# Fitting a minibinder to a Nostoc epimerase/dehydratase

This site poses two chemical problems at once: exposed backbone groups need hydrogen-bond partners, while the nonpolar side chains beside them need shelter from water. The target is an NAD-dependent epimerase/dehydratase family protein from an unclassified Nostoc, possibly a single domain of it.

Target sequence: DFCDGCARRRHRLFFTGSDKTALLPFYPYLKRMDDHRPAIVLEEGYAHWRGSYGYVENVAAAIALAVTDHRAKGQIYNVAELEGLSEAELAKTIGRIIAWSGEIIIVPKSHIPELSQLPFNFEQDWLLDSTRIREELNYAEPIDQDEAFRRTIDWERLNPPEASHTSDLLDYETEDAILALDVVV

Starting binder, 88 residues: GKDFDDENDVIIQASGRIWGSDYDNVKTLQIRANIEGDKVYLRIEAEKDGKVKVKEVVIDNLEKFPDGIVYILDDEDDFDDFEDFFES

A model of the two together, with the target as the first chain:
């Protein structure tokens, strides 16, 4: 095994949401867009799957609010961005912000080679309900969604993962083969 | 070190997908926080692959909060140790 991290991870899968196997949530999309890929392939279940997320400056603001408000003593609050995006919506949003000209292509699971298929059940979304902190402490994100995306993109470009840890995320050969199945003459 | 307690602490449960931080690849993130005087005490618990790593930090100047939190969330070292531990 040439990749210590890769060999020890059952989660060498890309495009997963709530599982840590997506090492950088924007990286698989951002890297493909920066590589000028004409299309990004998403399995249908994953494309429609929704997982809650938080932008770091917004989460920090929520924590700061909660620790300085005496009403919060002894309380438990969920914090997440107000809108939970599907993975397809996430990819399209990144593409819009960086002016990527390619296309998100959603394919049935049967079009993906069995060994490349993600072993997760994408029928259940993973959403956190942040109503309590918003209603009880008047929390609202100081950084709006588009700006949070822009800052996250900037951060990931300054903090790229080591290539040895991402090779399983960038299987362009398999993706090209999948796209060729749908060629119309 | 500070002893945390349920009567005075606030607990923040955040998605394990905190963008723009080294915590963007964990399954769950719980942050237990308390303030005494001008110091903020944090206990950060991150779940990755069924294992939990705990980090305790003190921010000794409220004027640096939440920038101090952003800095702490940008520190990934403990998560790499978690992953190696679970697979060995």

The binder's first strand pairs with target Gly74 to Val79, and its helix lies against the target helix bearing Ala60, Ile63 and Val67. Each variant is built from the incumbent, the best design so far, and compared with it. All structures and binding outcomes are computed, and none has been tested experimentally.

## 1. Gln13 to Arg and Ser15 to Pro

Binder Gln13 pairs with the target strand and hydrogen-bonds to target Asn78, while binder Ser15 bonds to the backbone of target Ser52. According to the structural model, these mutations increase binding, and the variant becomes the incumbent.

Arg13 keeps the pairing but loses the Asn78 bond. Pro15 exchanges its bond for packing against target Ser52, Tyr53, Ala80 and Leu128, and the shifted binder loses some helix contacts. Proline may fill a small hollow and stiffen the loop, although neither mutation is isolated.

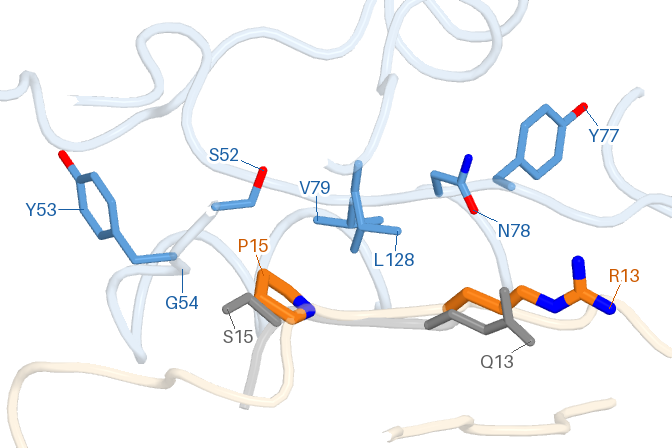
Binder Gln13 to Arg and Ser15 to Pro, with old side chains in gray, new ones in orange, and target residues including Ser52, Tyr53 and Asn78 in blue. These views use one predicted model apiece and draw its polar contacts as dashes; the text counts only contacts that most of the models share.

## 2. Asp67 to Tyr

Binder Asp67, in the helix, only grazes target Phe2. With this mutation in place, the incumbent is predicted to remain the better binder.

Tyr67 meets target Arg10, but the binder moves: its Arg17 loses a backbone bond to target Gly54, and its Trp19 leaves target Phe26 and Tyr53. A peripheral contact probably cannot repay those losses.

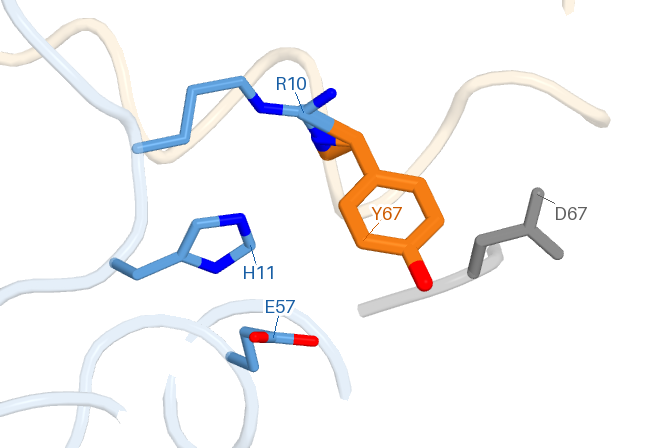
Binder Asp67 to Tyr near target Arg10, His11 and Glu57, with the old binder laid onto the new pose.

## 3. Asp22 to Tyr

Binder Asp22, in a loop, rests against target Phe14 and Trp155. Modeled engagement of the target stays about the same, so the incumbent is kept.

In a shifted pose, Tyr22 bonds to the backbone of target Phe15 and touches Phe15, Thr16 and Trp155. These contacts apparently add little.

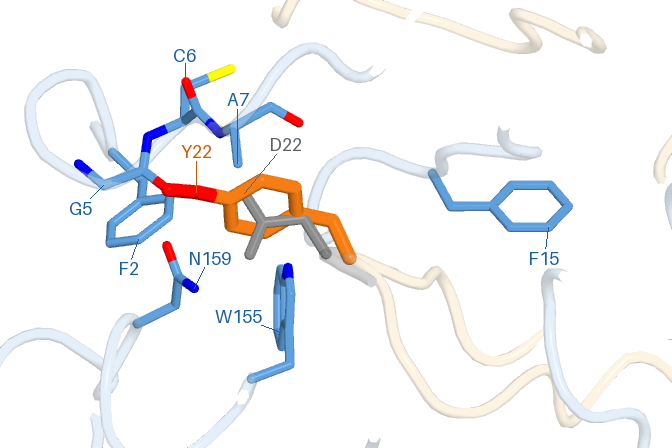
Binder Asp22 to Tyr near target Phe15 and Trp155.

## 4. Asp22 to Lys

This mutation reverses the charge of the binder residue beside target Phe14 and Trp155. The model leaves binding essentially unaffected, and Asp22 stays.

Lys22 finds no lasting partner, while the binder settles against target Val56, Ala60 and Val67. With acidic, aromatic and basic residues faring alike, position 22 seems to matter little.

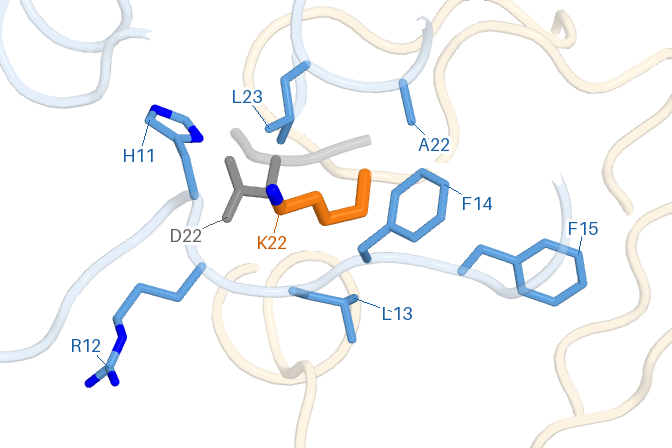
Binder Asp22 to Lys, shown with target Phe14, Phe15 and Leu23.

## 5. Ile11 to Val and Glu76 to Gln

Binder Ile11 bonds to the backbones of target Gln75 and Tyr77 and packs against target Ile76. Binder Glu76 has no stable target contact. The variant is predicted roughly to match the incumbent, which is retained.

Val11 preserves these contacts, and Gln76 adds none. Valine, like isoleucine, is β-branched and suits a strand, which probably explains the tolerance.

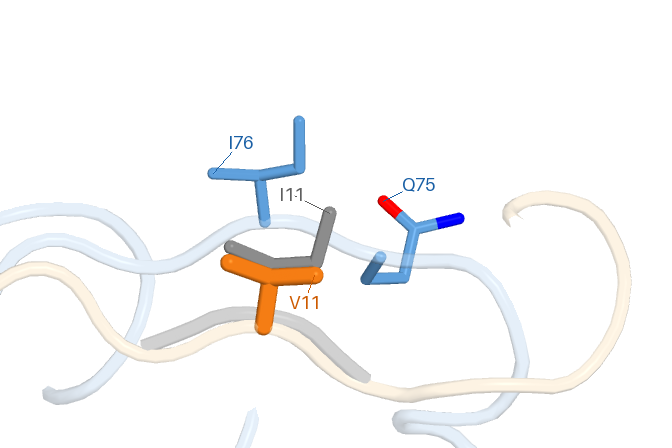
Binder Ile11 to Val beside target Gln75 and Ile76.

## 6. Pro15 to Ala and Leu73 to Glu

Binder Pro15 sits among target Ser52, Tyr53, Ala80 and Leu128, whereas binder Leu73 makes no persistent contact in this incumbent. Predicted engagement weakens, and both mutations are dropped.

As the pose shifts, Ala15 gains a backbone bond to target Val79 but loses Ala80 and Leu128, and Glu73 brushes target Arg10 and Arg12. Either an underfilled hollow or the new helix charge could be responsible.

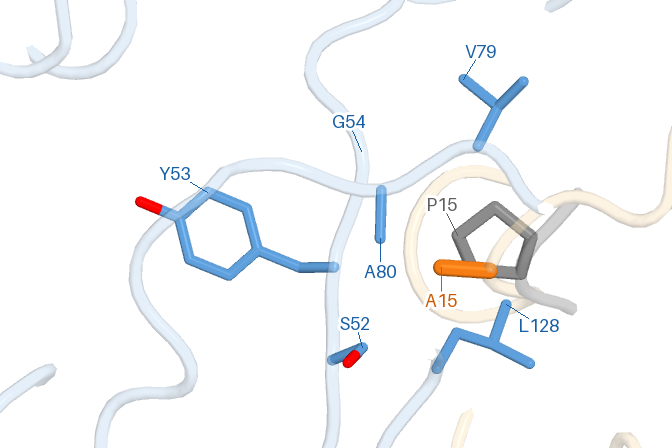
Binder Pro15 to Ala among target Ser52, Tyr53, Val79, Ala80 and Leu128.

## 7. Pro15 to Leu and Ile18 to Val

Binder Pro15 occupies the hollow by target Tyr53, and binder Ile18 lies against target Val56. According to the model, binding falls sharply, so the incumbent stands.

No reliable arrangement of the complex emerges. Leucine may crowd the hollow, or valine may cover too little surface, but there are no dependable contacts to judge by.

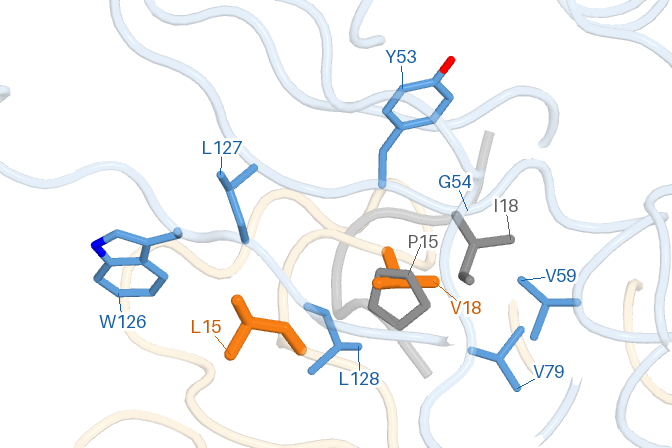
Binder Pro15 to Leu and Ile18 to Val, shown with target Tyr53, Val59 and Leu128.

## 8. Trp19 to Leu, Ile35 to Gln and Asp74 to Lys

Binder Trp19 packs against target Pro25, Phe26, Tyr53, Leu90 and Phe149 and bonds to the backbones of target Gly54 and Val56. Binder Ile35 touches target Val67 and Thr68, and binder Asp74 skims target Arg12 and Phe14. The variant is predicted to outperform the incumbent and replaces it.

Leu19 keeps the backbone bonds and most of the packing, trading Leu90 for Tyr55 and Thr152. Gln35 retains Val67, and Lys74 reaches target Val56 and Trp155. The binder helix also regains target Glu57, Ala60 and Ile63. Better seating of loop and helix may explain the gain, which belongs to the mutations jointly.

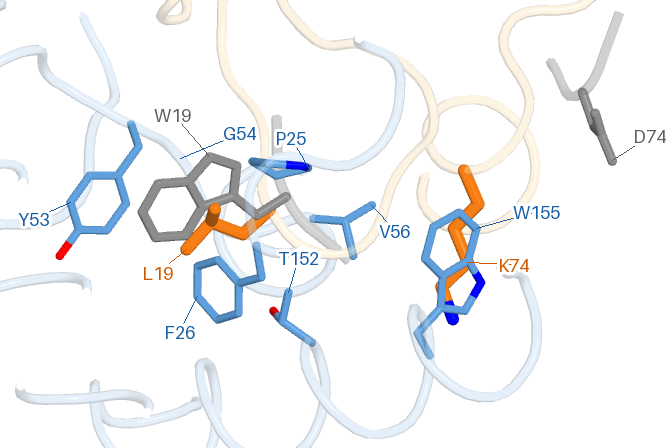
Binder Trp19 to Leu and Asp74 to Lys near target Pro25, Phe26, Val56 and Trp155.

## 9. Pro15 to Met and Leu19 to Tyr

Binder Pro15 lies by target Ser52 and Tyr53, and binder Leu19 in the pocket around target Pro25 and Phe26. Modeled engagement wanes, and the variant is discarded.

The binder shifts, sending Met15 toward target Phe2, Trp126 and Leu128. Tyr19 keeps only target Thr152 and lacks the backbone bonds. Either mutation could have unseated the loop.

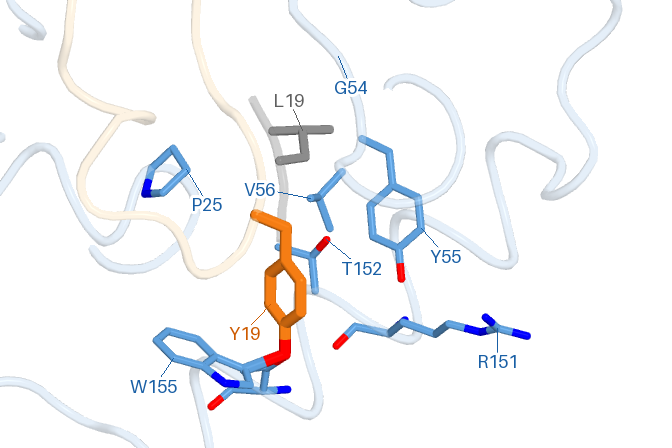
Binder Leu19 to Tyr near target Pro25, Val56 and Thr152.

## 10. Ile12 to Arg and Arg17 to Gln

Binder Ile12 packs against target Ile63, Tyr77 and Val79. Binder Arg17 forms a salt bridge with target Glu87, bonds to the backbones of target Gly51 and Gly54, and touches Pro25 and Tyr53. The model predicts a large decrease in binding, and the incumbent remains.

The complex has no dependable geometry. Placing a charge in a nonpolar site and removing a salt bridge are both plausible causes.

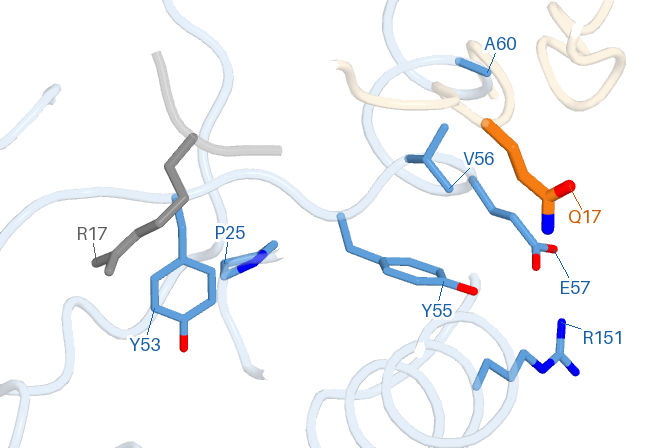
Binder Arg17 to Gln near target Pro25, Tyr53 and Tyr55, with the variant laid onto the earlier design's pose.

## 11. Ile11 to Trp

Binder Ile11 pairs with the target strand and leans on target Ile76. Against this variant, the incumbent is expected to bind better and is kept.

Trp11 makes the same contacts, so they do not explain the decline. The earlier tolerance of valine suggests a preference for compact, β-branched residues.

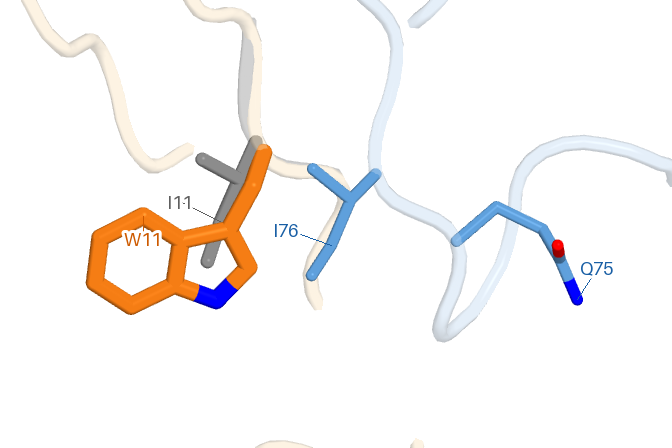
Binder Ile11 to Trp beside target Gln75 and Ile76.

## 12. Leu42 to Met

Binder Leu42, in the third strand, has only glancing contact with target Ile63. Predicted engagement is nearly unchanged, and leucine stays.

Met42 is equally marginal, as might be expected for a similar nonpolar residue largely outside the interface.

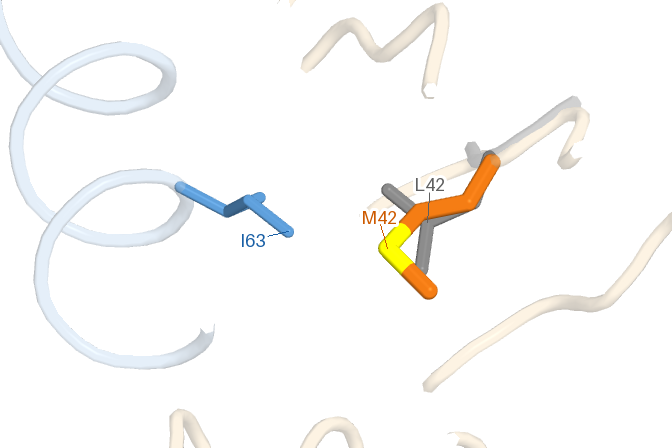
Binder Leu42 to Met near target Ile63.

## 13. Leu19 to Arg

Binder Leu19 nestles among target Pro25, Phe26, Tyr53 and Tyr55, with backbone bonds to Gly54 and Val56. According to the model, the mutation decreases binding, so it is not adopted.

Arg19 forms a salt bridge with target Glu156 but abandons the backbone bonds and most of the pocket, and the binder shifts. Since leucine and tryptophan both seat here while tyrosine and arginine do not, a polar tip seems more troublesome than size.

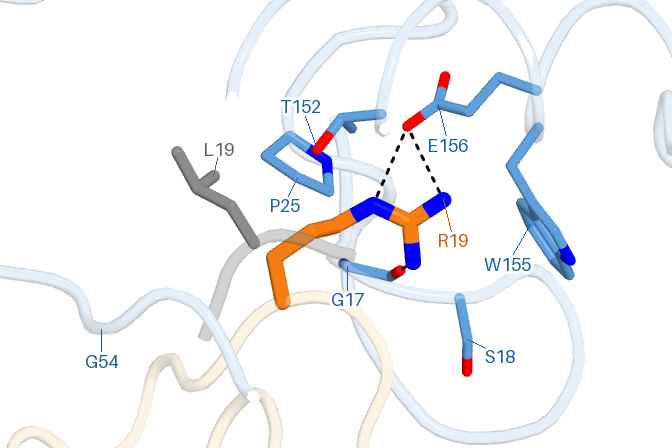
Binder Leu19 to Arg near target Pro25, Trp155 and Glu156.

## 14. Pro15 to Tyr and Gln35 to Ile

Binder Pro15 contacts target Ser52, Tyr53, Ala80 and Leu128, and binder Gln35 contacts target Val67. The incumbent is predicted to remain by far the better binder.

Tyr15 touches only target Trp126 and Leu128, and Ile35 scarcely reaches Val67. Earlier incumbents carried Ile35, so the bulky ring is the likelier cause, though it is not isolated.

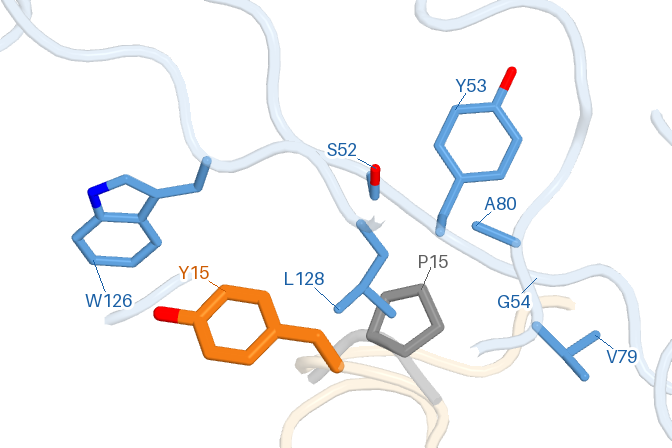
Binder Pro15 to Tyr, shown with target Ser52, Tyr53, Trp126 and Leu128.

## 15. Asp9 to Ser, Pro15 to Phe and Arg17 to Lys

Binder Asp9 bonds to the backbone of target Gly74, binder Pro15 fills the hollow by target Tyr53, and binder Arg17 links target Gly51, Gly54 and Glu87. Computed engagement drops steeply, and the incumbent holds.

In the shifted pose, Ser9 keeps its bond, and Lys17 keeps the salt bridge but loses Gly51. Phe15 retains only target Leu128. A large residue again appears to fit position 15 poorly, although the other mutations may contribute.

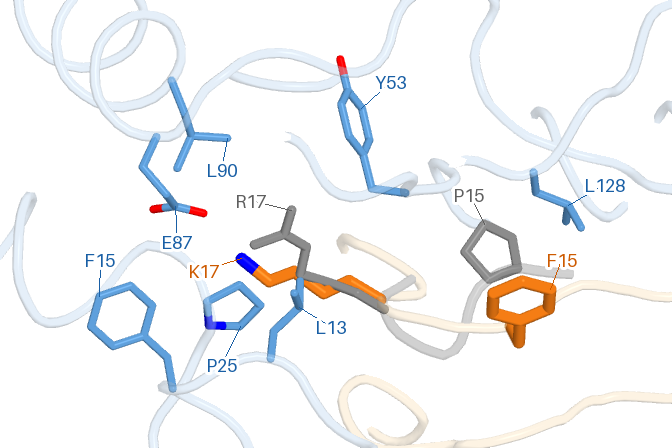
Binder Pro15 to Phe and Arg17 to Lys near target Tyr53, Glu87 and Leu128.

## 16. Arg13 to Tyr and Ala14 to His

Binder Arg13 pairs with target Tyr77 and Val79 and packs against Ile76, while binder Ala14 lightly touches target Val79 and Leu128. The model indicates weaker binding, so neither mutation is kept.

Tyr13 reproduces arginine's contacts. His14 bonds to the backbone of target Gly54 and presses on Val59 and Val79, but binder Ile12 loses target Tyr77 and binder Pro66 loses target Ala60. Histidine may wedge the surfaces apart.

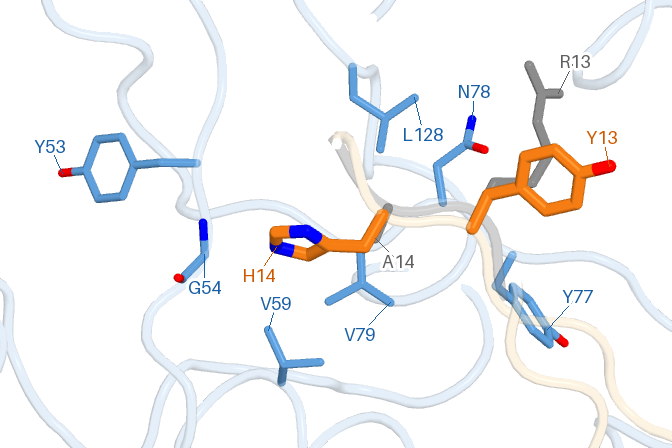
Binder Arg13 to Tyr and Ala14 to His near target Gly54, Val59, Tyr77 and Val79.

## 17. Ala33 to Tyr

Binder Ala33, in the second strand, sits just within reach of target Ile63 and Val67. The variant is predicted to fall far short of the incumbent and is set aside.

Tyr33 packs against Val67, but the binder moves and its Ser21 and Lys74 leave target Val56. The space probably cannot hold a ring.

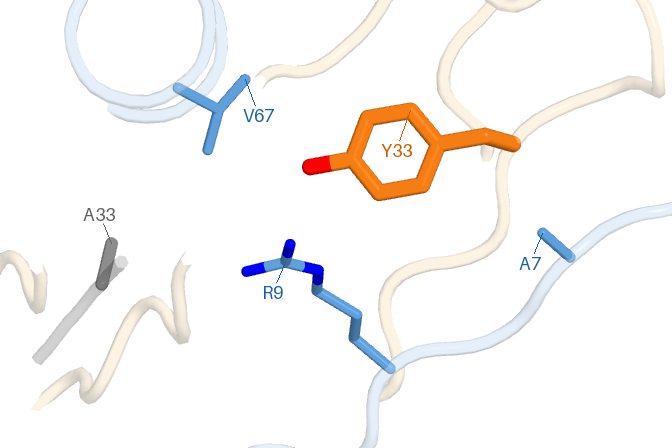
Binder Ala33 to Tyr near target Val67, Ala7 and Arg9, with the old binder laid onto the new pose.

## 18. Phe65 to Leu

Binder Phe65, in the helix, packs against target Ala64 and Val67. Modeled engagement strengthens, and the variant becomes the incumbent.

Leu65 touches only Ala64, while binder Leu19 loses target Phe149 and binder Pro66 loses target Ala60. These losses do not explain the gain, but the smaller side chain may let the helices settle more comfortably.

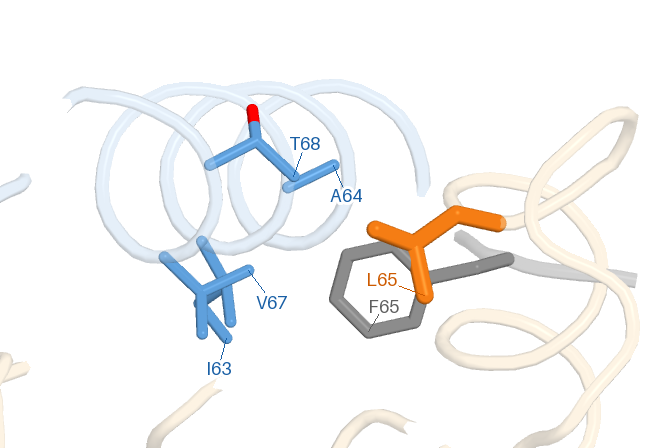
Binder Phe65 to Leu beside target Ile63, Ala64, Val67 and Thr68.

## What the predictions favor

The best design carries Gln13 to Arg, Ser15 to Pro, Trp19 to Leu, Ile35 to Gln, Phe65 to Leu and Asp74 to Lys. Its interface is modeled with confidence, and it is predicted to bind far better than the starting design.

Final binder: GKDFDDENDVIIRAPGRILGSDYDNVKTLQIRANQEGDKVYLRIEAEKDGKVKVKEVVIDNLEKLPDGIVYILKDEDDFDDFEDFFES

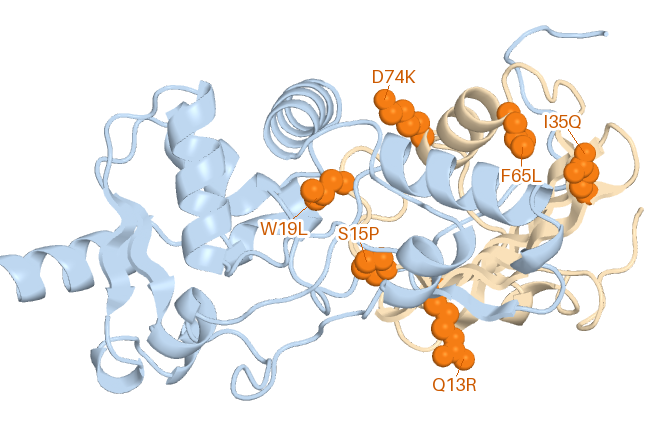
The final complex, with the target in pale blue, the binder in pale orange, and side chains that differ from the start as orange spheres.

The predictions favor a binder strand, residues 9 to 13, paired with target Gly74 to Val79. Binder position 11 suits isoleucine or valine, and nonpolar Val10 and Ile12 cover target Ile63, Val67 and Tyr77.

In the following binder loop, they favor proline at 15, arginine at 17 to reach target Gly51 and Glu87, and a nonpolar residue such as leucine at 19, its backbone bonded to target Gly54 and Val56. The preferences at 15 and 17 rest on combined mutations. Along the target helix, they favor a small residue at binder position 33 and leucine over phenylalanine at 65, with binder Ile69, Val70, Leu73 and Lys74 completing the packing. Binder positions 22 and 42 tolerate the substitutions tried.

The models disfavor bulk at binder positions 11, 15 and 33, and probably 14, as well as charge at 19 and probably 12. A new contact is unlikely to help if it pulls the loop or helix out of place.